Researcher: The surface in question is one face of a thiol:disulfide interchange protein from Planctomycetota, a type of protein that typically helps make, break or reshuffle disulfide bonds. The sequence may be a single domain of it. The binder covers an oily patch formed by helix and strand residues, with charged helix residues around it and a loop along one side. The two starting sequences are these.
Target: MSETKTKTKSDGIHPVNQSAYCFTFRNRIRMRLLASLTFCLLFFSTASAEIRWNNSIESTIESARASRKPILVFVTTDWCHFCKKMKQETWSAPNVSVPISQHFETLILDGDRNKEVVNKMGLKSFPVTLLYTPDGHFVDQQNGYMSTAKVMTWLNSKLR
Starting minibinder, 78 residues: QRRRRLSRRIVRRIVRALRRAGGNRSYFFLFMIIFELRQAGFSDDEILAGIREASRRGLITDRDFEVLYEIARRRAAQ

Structure prediction before any mutation:
Amino acid sequence: MSETKTKTKSDGIHPVNQSAYCFTFRNRIRMRLLASLTFCLLFFSTASAEIRWNNSIESTIESARASRKPILVFVTTDWCHFCKKMKQETWSAPNVSVPISQHFETLILDGDRNKEVVNKMGLKSFPVTLLYTPDGHFVDQQNGYMSTAKVMTWLNSKLR
Amino acid sequence: QRRRRLSRRIVRRIVRALRRAGGNRSYFFLFMIIFELRQAGFSDDEILAGIREASRRGLITDRDFEVLYEIARRRAAQ
Repeated sequence: MSETKTKTKSDGIHPVNQSAYCFTFRNRIRMRLLASLTFCLLFFSTASAEIRWNNSIESTIESARASRKPILVFVTTDWCHFCKKMKQETWSAPNVSVPISQHFETLILDGDRNKEVVNKMGLKSFPVTLLYTPDGHFVDQQNGYMSTAKVMTWLNSKLR
Repeated sequence: QRRRRLSRRIVRRIVRALRRAGGNRSYFFLFMIIFELRQAGFSDDEILAGIREASRRGLITDRDFEVLYEIARRRAAQ
């Protein structure tokens, strides 16, 4: 008469609980790993070593005062062949973009959208690359196209 | 009287900053003078009045006046 006790109560509980626990535990780890990978991918995507060109003088000055970094200014026009070449080659090369991103506040000025500013700076042809101290003192400028090697040689000679 | 005191303060700040620059008075340096005056809480009208007063007193060059005045007049050029 008590033989039915062992058949029904023990078997129903353990298999379901073990299966549900294992399934839930695996899903919990998988969801945490997926969330962590997504978060890491977003951080890696935003941590690019590409040059982040500011297009506002006021914002560049504010950043330079906080960071104490020198200011590198690239003055360009949309129709300038050598300006396009520098954007595509010089500024995009990692041996240039990495150190510049780390050590400079960077400003790009479109000469057609900033005609009065460019005139007050005394600029007449493009491209031009200019260097200023964090306090806005002029250091030097280079007129025309610069290769990656020329940019790095020039900047290293002025930062000392 | 308050207006005259504010104008003297602005003129002193401009002249002191230009003295620090010596001959290196780039557009960016002159822009930073205006930026610092705004950060100190002077209004654009007070800054413009101070620039005019510095020019009237012969304390700044015509070139410095032209650049400082134009920067101070601009609202959202940057």
How does the starting binder sit on that face?

Modeller: Mostly through its second helix and the loop just before it. The binder's F28 fills the oily patch, touching target residues I57, I61, I71, V73, L107 and Y132. Its F31 and F35 lie along the target helix that carries I57, E58, I61 and R65, and its E36 forms a salt bridge with the target's R65. Its Y27 covers V117, K120 and M121 on another target helix. In the loop, the binder's N24 and S26 hydrogen-bond to the target's 136 to 138 stretch, and so does the backbone of F29. From the binder's fourth helix, E66 pairs with the target's K120, while E70 sits close to the target's E116, negative beside negative. All of this, structures and outcomes alike, is computed; nothing here has been measured in a laboratory.

Researcher: Start with a double variant, Y27H + E70D, one substitution in the second helix and one in the fourth. What verdict would you give it for binding the target?

Modeller: Unfavourable; predicted binding goes down, and by a lot. The parent stays as it is. In the parent, Y27 lies against the target's V117, K120 and M121, and E70 sits against E116. For the variant the model settles on no reliable placement, so there are no new contacts to compare. Histidine is smaller and more polar than tyrosine, which may suit that partly oily spot less well, and aspartate keeps the negative charge near E116. The pair cannot say which substitution matters more.

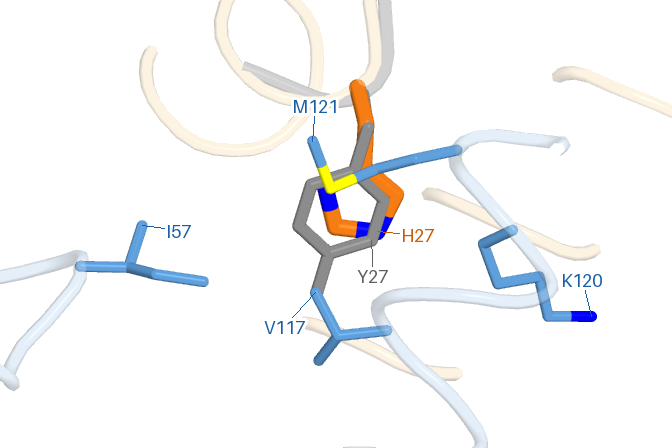
Close-up of Y27H, with the old side chain in gray, the new one in orange and target residues I57, V117, K120 and M121 in blue, the variant laid onto the earlier design's pose. In every panel, a dashed line is a polar contact in that particular model; a bond that most other predictions lack is treated as absent in the text.

Researcher: Next is F31I, one turn further along the second helix. What is its effect on binding to the target?

Modeller: Negative, and the predicted loss is large, so the parent is unchanged. The parent's F31 covers the target's I57, E58 and I61. With isoleucine there, the model no longer gives a trustworthy pose. Isoleucine is oily too, so oiliness alone does not seem to be enough; the likelier loss is the broad aromatic ring.

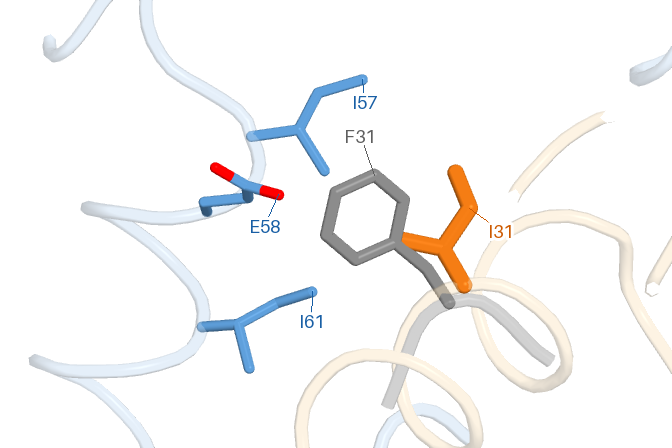
Close-up of F31I, with target residues I57, E58 and I61 drawn.

Researcher: Now Y27R + F28W, two neighbours in the second helix. Is this variant a stronger binder than the parent?

Modeller: No, it is predicted to be much weaker, and the parent carries on. Y27 had been resting on the target's V117, K120 and M121, and F28 had been filling the oily patch from I57 across to Y132. Neither replacement can be placed with confidence. One plausible cause is that arginine brings a positive charge towards the target's K120, which is also positive; tryptophan, being bulkier than phenylalanine, may add to the trouble. The pair leaves their shares unresolved.

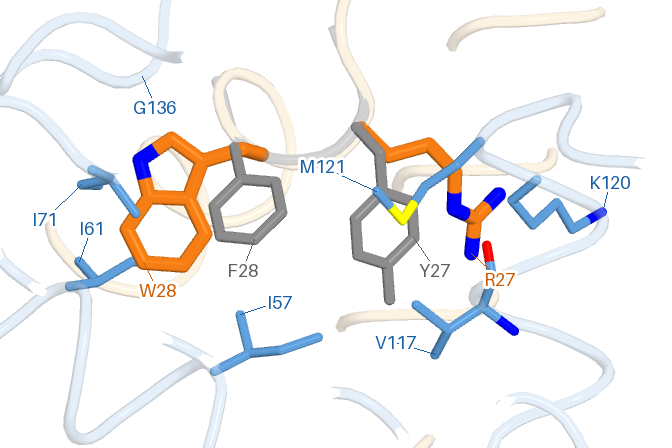
Close-up of F28W and Y27R, with target residues I57, I61, I71, V117, K120, M121 and G136 drawn, the variant laid onto the earlier design's pose.

Researcher: Take E70H alone, in the fourth helix. What is the expected affinity change for this variant?

Modeller: An increase, so E70H joins the parent. The old glutamate sat against the target's E116 with a matching negative charge. The histidine still contacts E116 and also reaches K120. The binder's E66 loses its salt bridge with K120 in the new model, yet the prediction improves overall. Removing the clash of like charges at E116 is the probable reason.

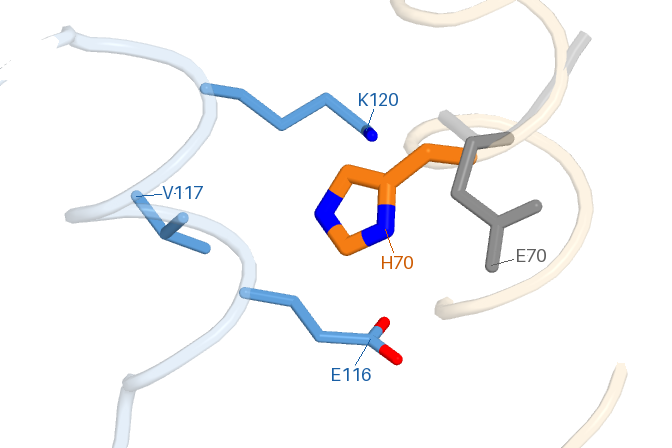
Close-up of E70H, with target residues E116, V117 and K120 drawn.

Researcher: With H70 in place, consider F31V + E36Y, both in the second helix. Is this variant a poorer binder of the target than the parent?

Modeller: Yes, a far poorer binder by prediction, and neither substitution is kept. V31 still meets the target's I57 and I61 but loses E58. Y36 gives up the salt bridge with the target's R65, though it still lies against that residue. The binder's E66 regains its salt bridge with K120, which does not rescue the variant. Valine's small side chain covers less than a phenylalanine ring, a likely contributor, but the two substitutions came together and cannot be separated here.

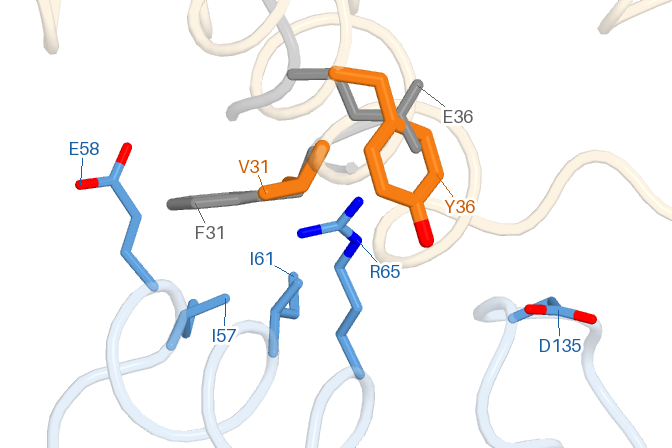
Close-up of F31V and E36Y, with target residues I57, E58, I61, R65 and D135 drawn.

Researcher: Move to the loop before the second helix, with N24T. What verdict would you give it?

Modeller: Unfavourable; binding is predicted to go down, plainly though not drastically. The parent keeps N24. That asparagine lies against the target's H137, hydrogen-bonds to it through its own backbone, and uses its side chain to hydrogen-bond to the backbone of F138. T24 keeps only a slight touch on F138. The salt bridge between the binder's E66 and the target's K120 returns, but seemingly not as sufficient payment. Threonine's shorter side chain probably cannot replace what asparagine does here.

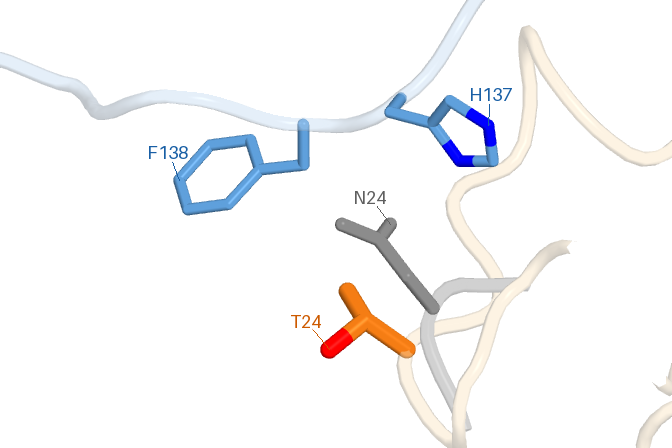
Close-up of N24T, with target residues H137 and F138 drawn.

Researcher: E66 keeps coming up, so what about E66Q, in the fourth helix? What is its effect on binding?

Modeller: Negative, by a plain margin in the prediction, so E66 stays. The contacts hardly explain it: in the current parent E66 makes only marginal contact with the target's K120, and Q66 does the same. What does change is charge. Glutamine is neutral, so a mild attraction towards the positive lysine may be lost.

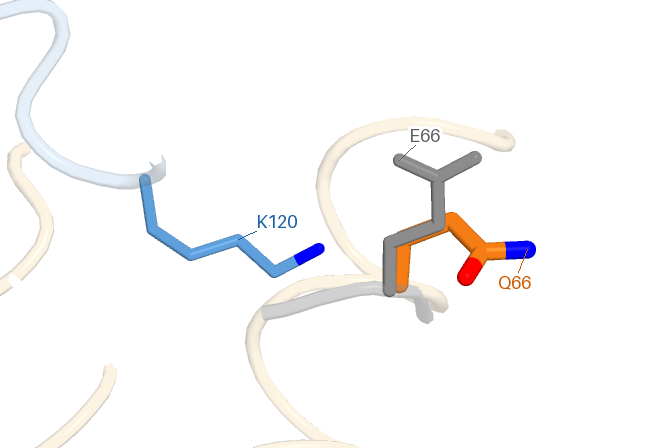
Close-up of E66Q, with target residue K120 drawn.

Researcher: Back to the second helix with F28M + F31Y. Is this variant a stronger binder than the parent?

Modeller: Yes, stronger by prediction, and both substitutions are carried forward. M28 still touches the target's I57, I61 and Y132 and adds G136, but it loses I71, V73 and L107. Y31 keeps the same three neighbours that F31 had: I57, E58 and I61. On contacts alone the gain is not explained. Tyrosine does retain the aromatic ring while adding a polar group, which could suit a spot that is part oily and part charged. Credit belongs to the pair, not to either member.

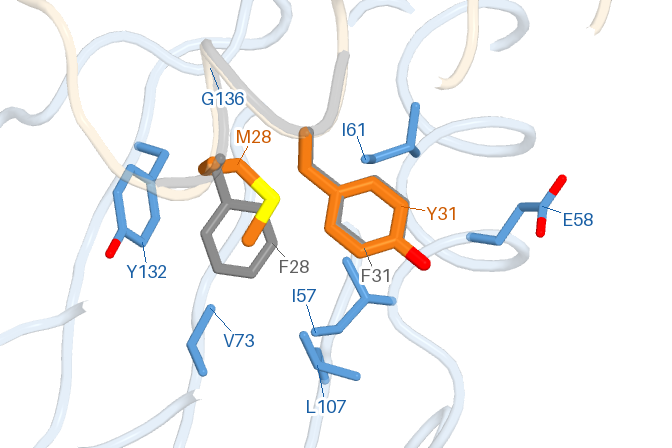
Close-up of F28M and F31Y, with target residues I57, E58, I61, V73, L107, Y132 and G136 drawn.

Researcher: From that new parent, try E66R + V67E, adjacent in the fourth helix. What is the expected affinity change?

Modeller: A decrease, and a large one, so the parent stands. R66 has no lasting contact with the target. E67 stays against K120, as V67 did, and gains a salt bridge with it. Elsewhere, the binder's S26 loses its contact with the target's Y132, and M28 loses I57. An arginine facing K120 sets positive near positive, which may outweigh the new salt bridge, though the pair does not isolate that.

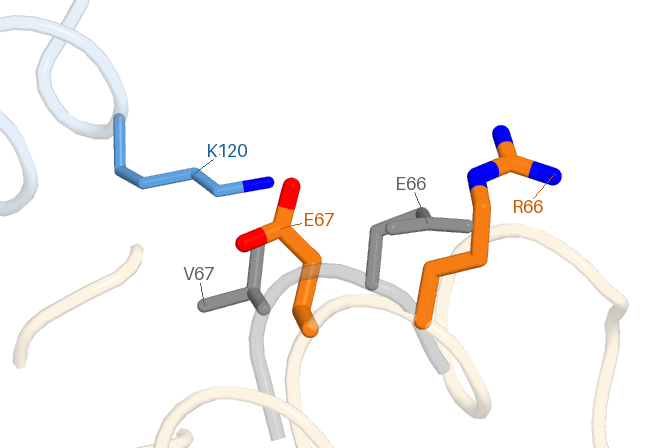
Close-up of V67E and E66R, with target residue K120 drawn.

Researcher: What about D45A, in the third helix? Is this variant a poorer binder of the target than the parent?

Modeller: No, an equivalent binder by prediction, and the parent is left unchanged. Neither D45 nor A45 has a lasting contact with the target. Position 45 appears to lie outside the interface, which fits the flat result.

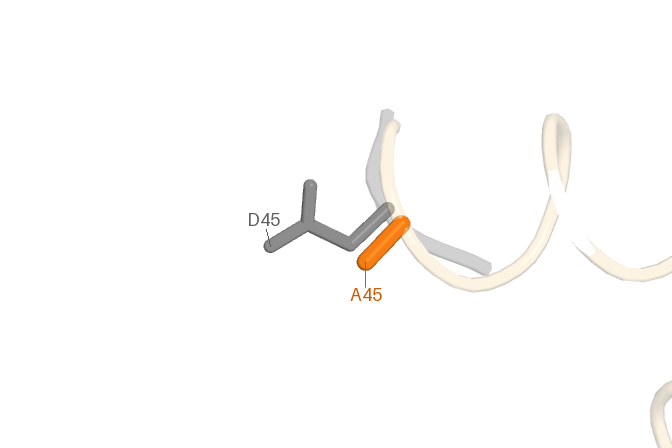
Close-up of D45A, with no target residue close enough to be drawn.

Researcher: E36Y came up earlier alongside F31V. What verdict would you give it alone, on the current parent?

Modeller: Neutral; predicted binding is flat, and E36 remains. The salt bridge with the target's R65 goes, but Y36 lies against both I61 and R65. The binder's Y31 gains a hydrogen bond to the target's E58, while M28 loses I57 and F35 loses R65. Gains and losses may roughly cancel. On this parent, at least, the salt bridge looks replaceable.

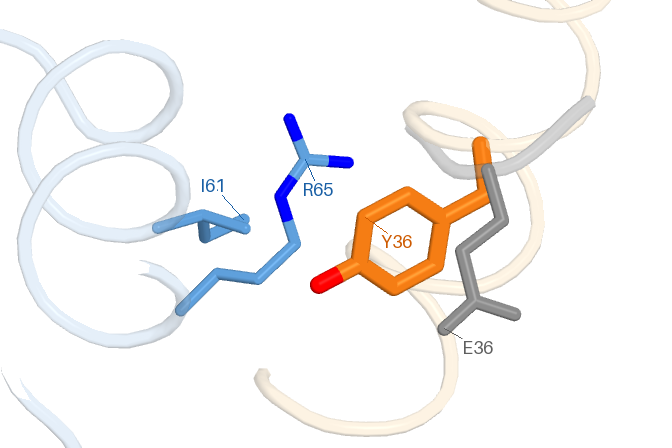
Close-up of E36Y, with target residues I61 and R65 drawn.

Researcher: Next, R63E + R74V, both in the fourth helix. What is the effect on binding?

Modeller: Neutral, as predicted, so the parent keeps both arginines. R63 had only a marginal contact with the target's K120, and E63 has none that lasts. R74 had a hydrogen bond to the target's N114, which V74 loses. That bond may contribute little, but opposing effects within the pair could also hide one another.

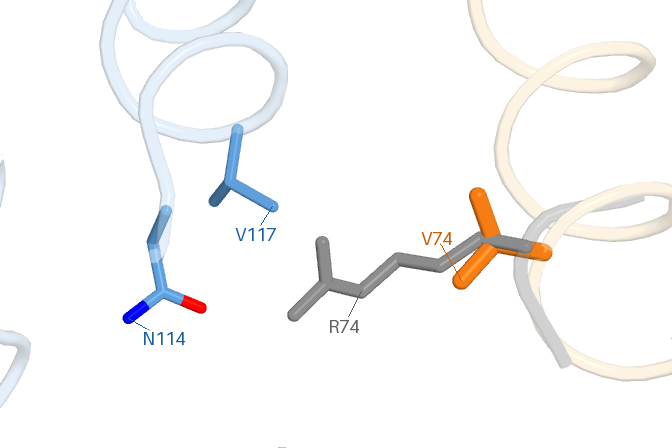
Close-up of R74V, with target residues N114 and V117 drawn.

Researcher: Then F35E, in the second helix. Is this variant a stronger binder than the parent?

Modeller: Yes, stronger by prediction, and E35 enters the parent. It looks odd at first. F35 touched the target's E58, I61, E62 and R65, whereas E35 touches only E58, another negative residue. Around it, the binder's Y31 and Q78 each gain a hydrogen bond to E58, while M28 loses I57. Those new bonds may help, but the contacts do not fully account for the gain. A polar side chain may simply suit this charged edge better than an oily ring.

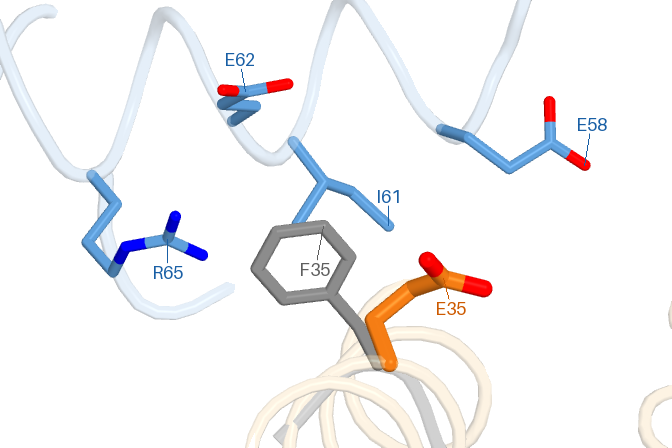
Close-up of F35E, with target residues E58, I61, E62 and R65 drawn.

Researcher: Q78 now bonds to E58, so consider Q78R, at the binder's tail end. What is the expected affinity change?

Modeller: A decrease, plain in size, so Q78 stays. R78 swaps the hydrogen bond to the target's E58 for a salt bridge with the same residue. Opposite charges would normally look attractive, so the contacts do not explain this result.

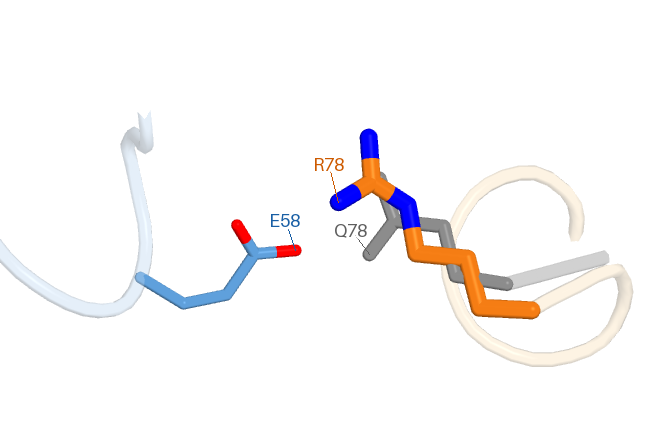
Close-up of Q78R, with target residue E58 drawn.

Researcher: And Y31E, in the second helix? Is it a poorer binder of the target than the parent?

Modeller: Yes, much poorer by prediction, and Y31 is retained. The tyrosine lies over the target's I57, E58 and I61 and hydrogen-bonds to E58. With glutamate, the model cannot commit to a placement. The ring is gone, and a negative charge now faces E58 and two oily isoleucines, a poor match on plain chemistry.

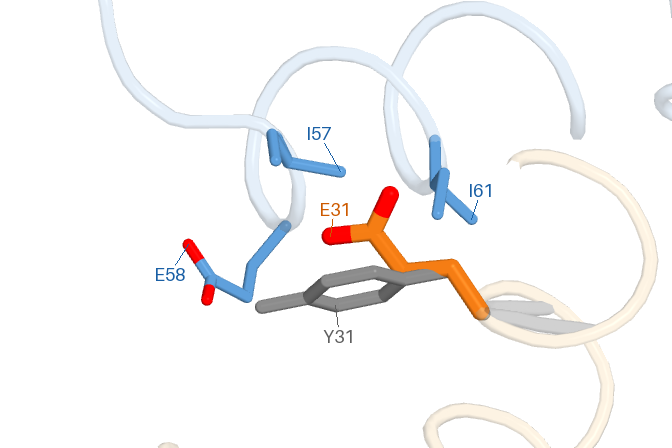
Close-up of Y31E, with target residues I57, E58 and I61 drawn, the variant laid onto the earlier design's pose.

Researcher: Y27H was first seen with E70D. What verdict would you give it alone, on the present parent?

Modeller: Unfavourable; predicted binding falls sharply, and Y27 is kept. The tyrosine's contacts with the target's V117, K120 and M121 have no dependable counterpart in the variant's model. So this substitution is enough by itself to cause a large predicted loss here. Histidine's smaller, more polar ring remains the plausible reason.

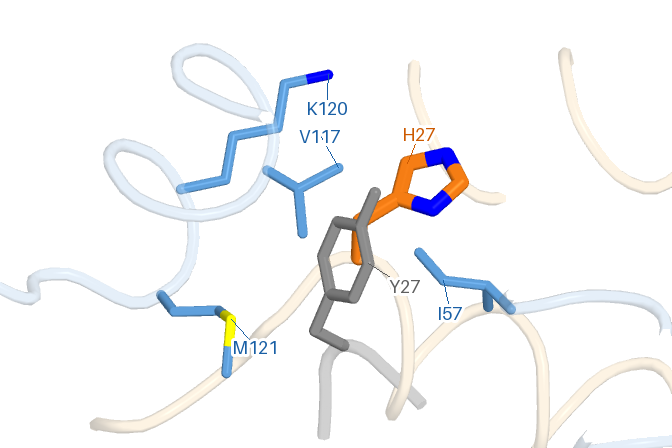
Close-up of Y27H, with target residues I57, V117, K120 and M121 drawn.

Researcher: Finally for the loop, S26E. What is its effect on binding?

Modeller: Negative, with a large predicted loss, so the parent keeps S26. The serine touches the target's Y132 and F138, and its side chain hydrogen-bonds to the backbone of G136. E26 retains only F138. The binder's M28 regains I57, which does not make up the difference. Glutamate is larger and charged, and probably fits poorly where a small polar group sat.

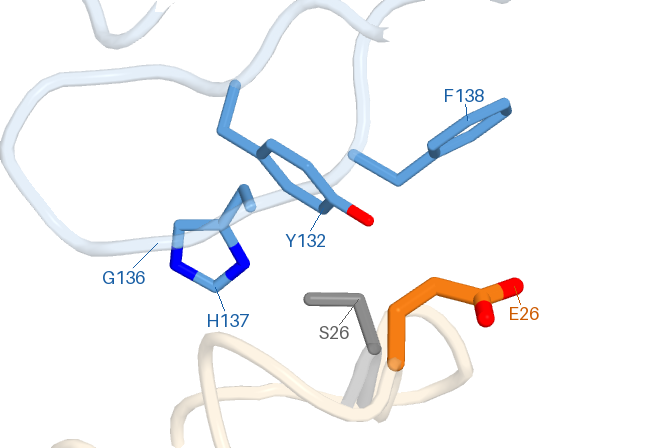
Close-up of S26E, with target residues Y132, G136, H137 and F138 drawn.

Researcher: Which design stands as the overall best?

Modeller: The parent that took in F35E. It differs from the start by F28M, F31Y, F35E and E70H, and it is predicted to bind far better than the start, with a confidently modelled interface.
Final design: QRRRRLSRRIVRRIVRALRRAGGNRSYMFLYMIIEELRQAGFSDDEILAGIREASRRGLITDRDFEVLYHIARRRAAQ

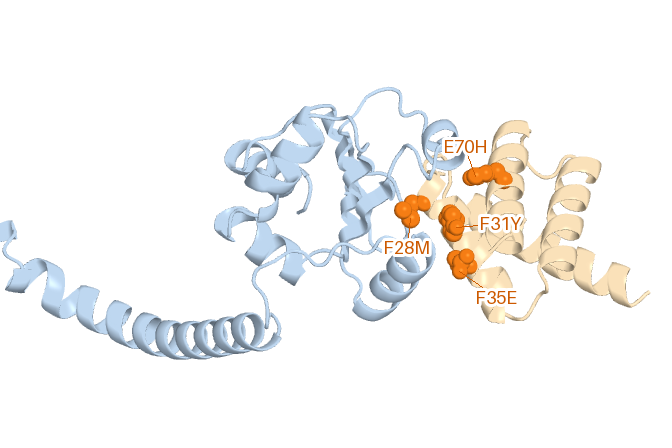
The whole final complex, with the target in pale blue, the binder in pale orange and the side chains that differ from the start as orange spheres.

Researcher: So what does this target want from a binder?

Modeller: The predictions favor an aromatic residue at two binder positions. At 27, tyrosine covers the target's V117, K120 and M121; histidine fails there even alone, and arginine fails in a pair. At 31, a ring should lie over I57, E58 and I61. Isoleucine and glutamate each fail alone, valine fails in a pair, and tyrosine's edge over phenylalanine was seen only together with M28. That methionine is acceptable over the oily patch, but its own value is untested.

In the loop, they favor asparagine at 24 and a small polar serine at 26, which hold the target's 136 to 138 stretch; threonine at 24 and glutamate at 26 both cost binding. At the charged edges, histidine beats glutamate at 70, beside the target's E116, and an acidic residue is preferred at 66, near K120. Glutamate beats phenylalanine at 35, although it sits near E58, and glutamine beats arginine at 78, although arginine forms a salt bridge. Matching charges is therefore a useful guide here, not a guarantee.

Positions 36 and 45 tolerate the single changes tried. The binder's F29, M32 and R75 also make contacts in the final model, R75 through a salt bridge with E58, but none was varied, so their importance remains open. Above all, avoid losing the rings at 27 and 31 or crowding the loop at 26 with a large charged side chain.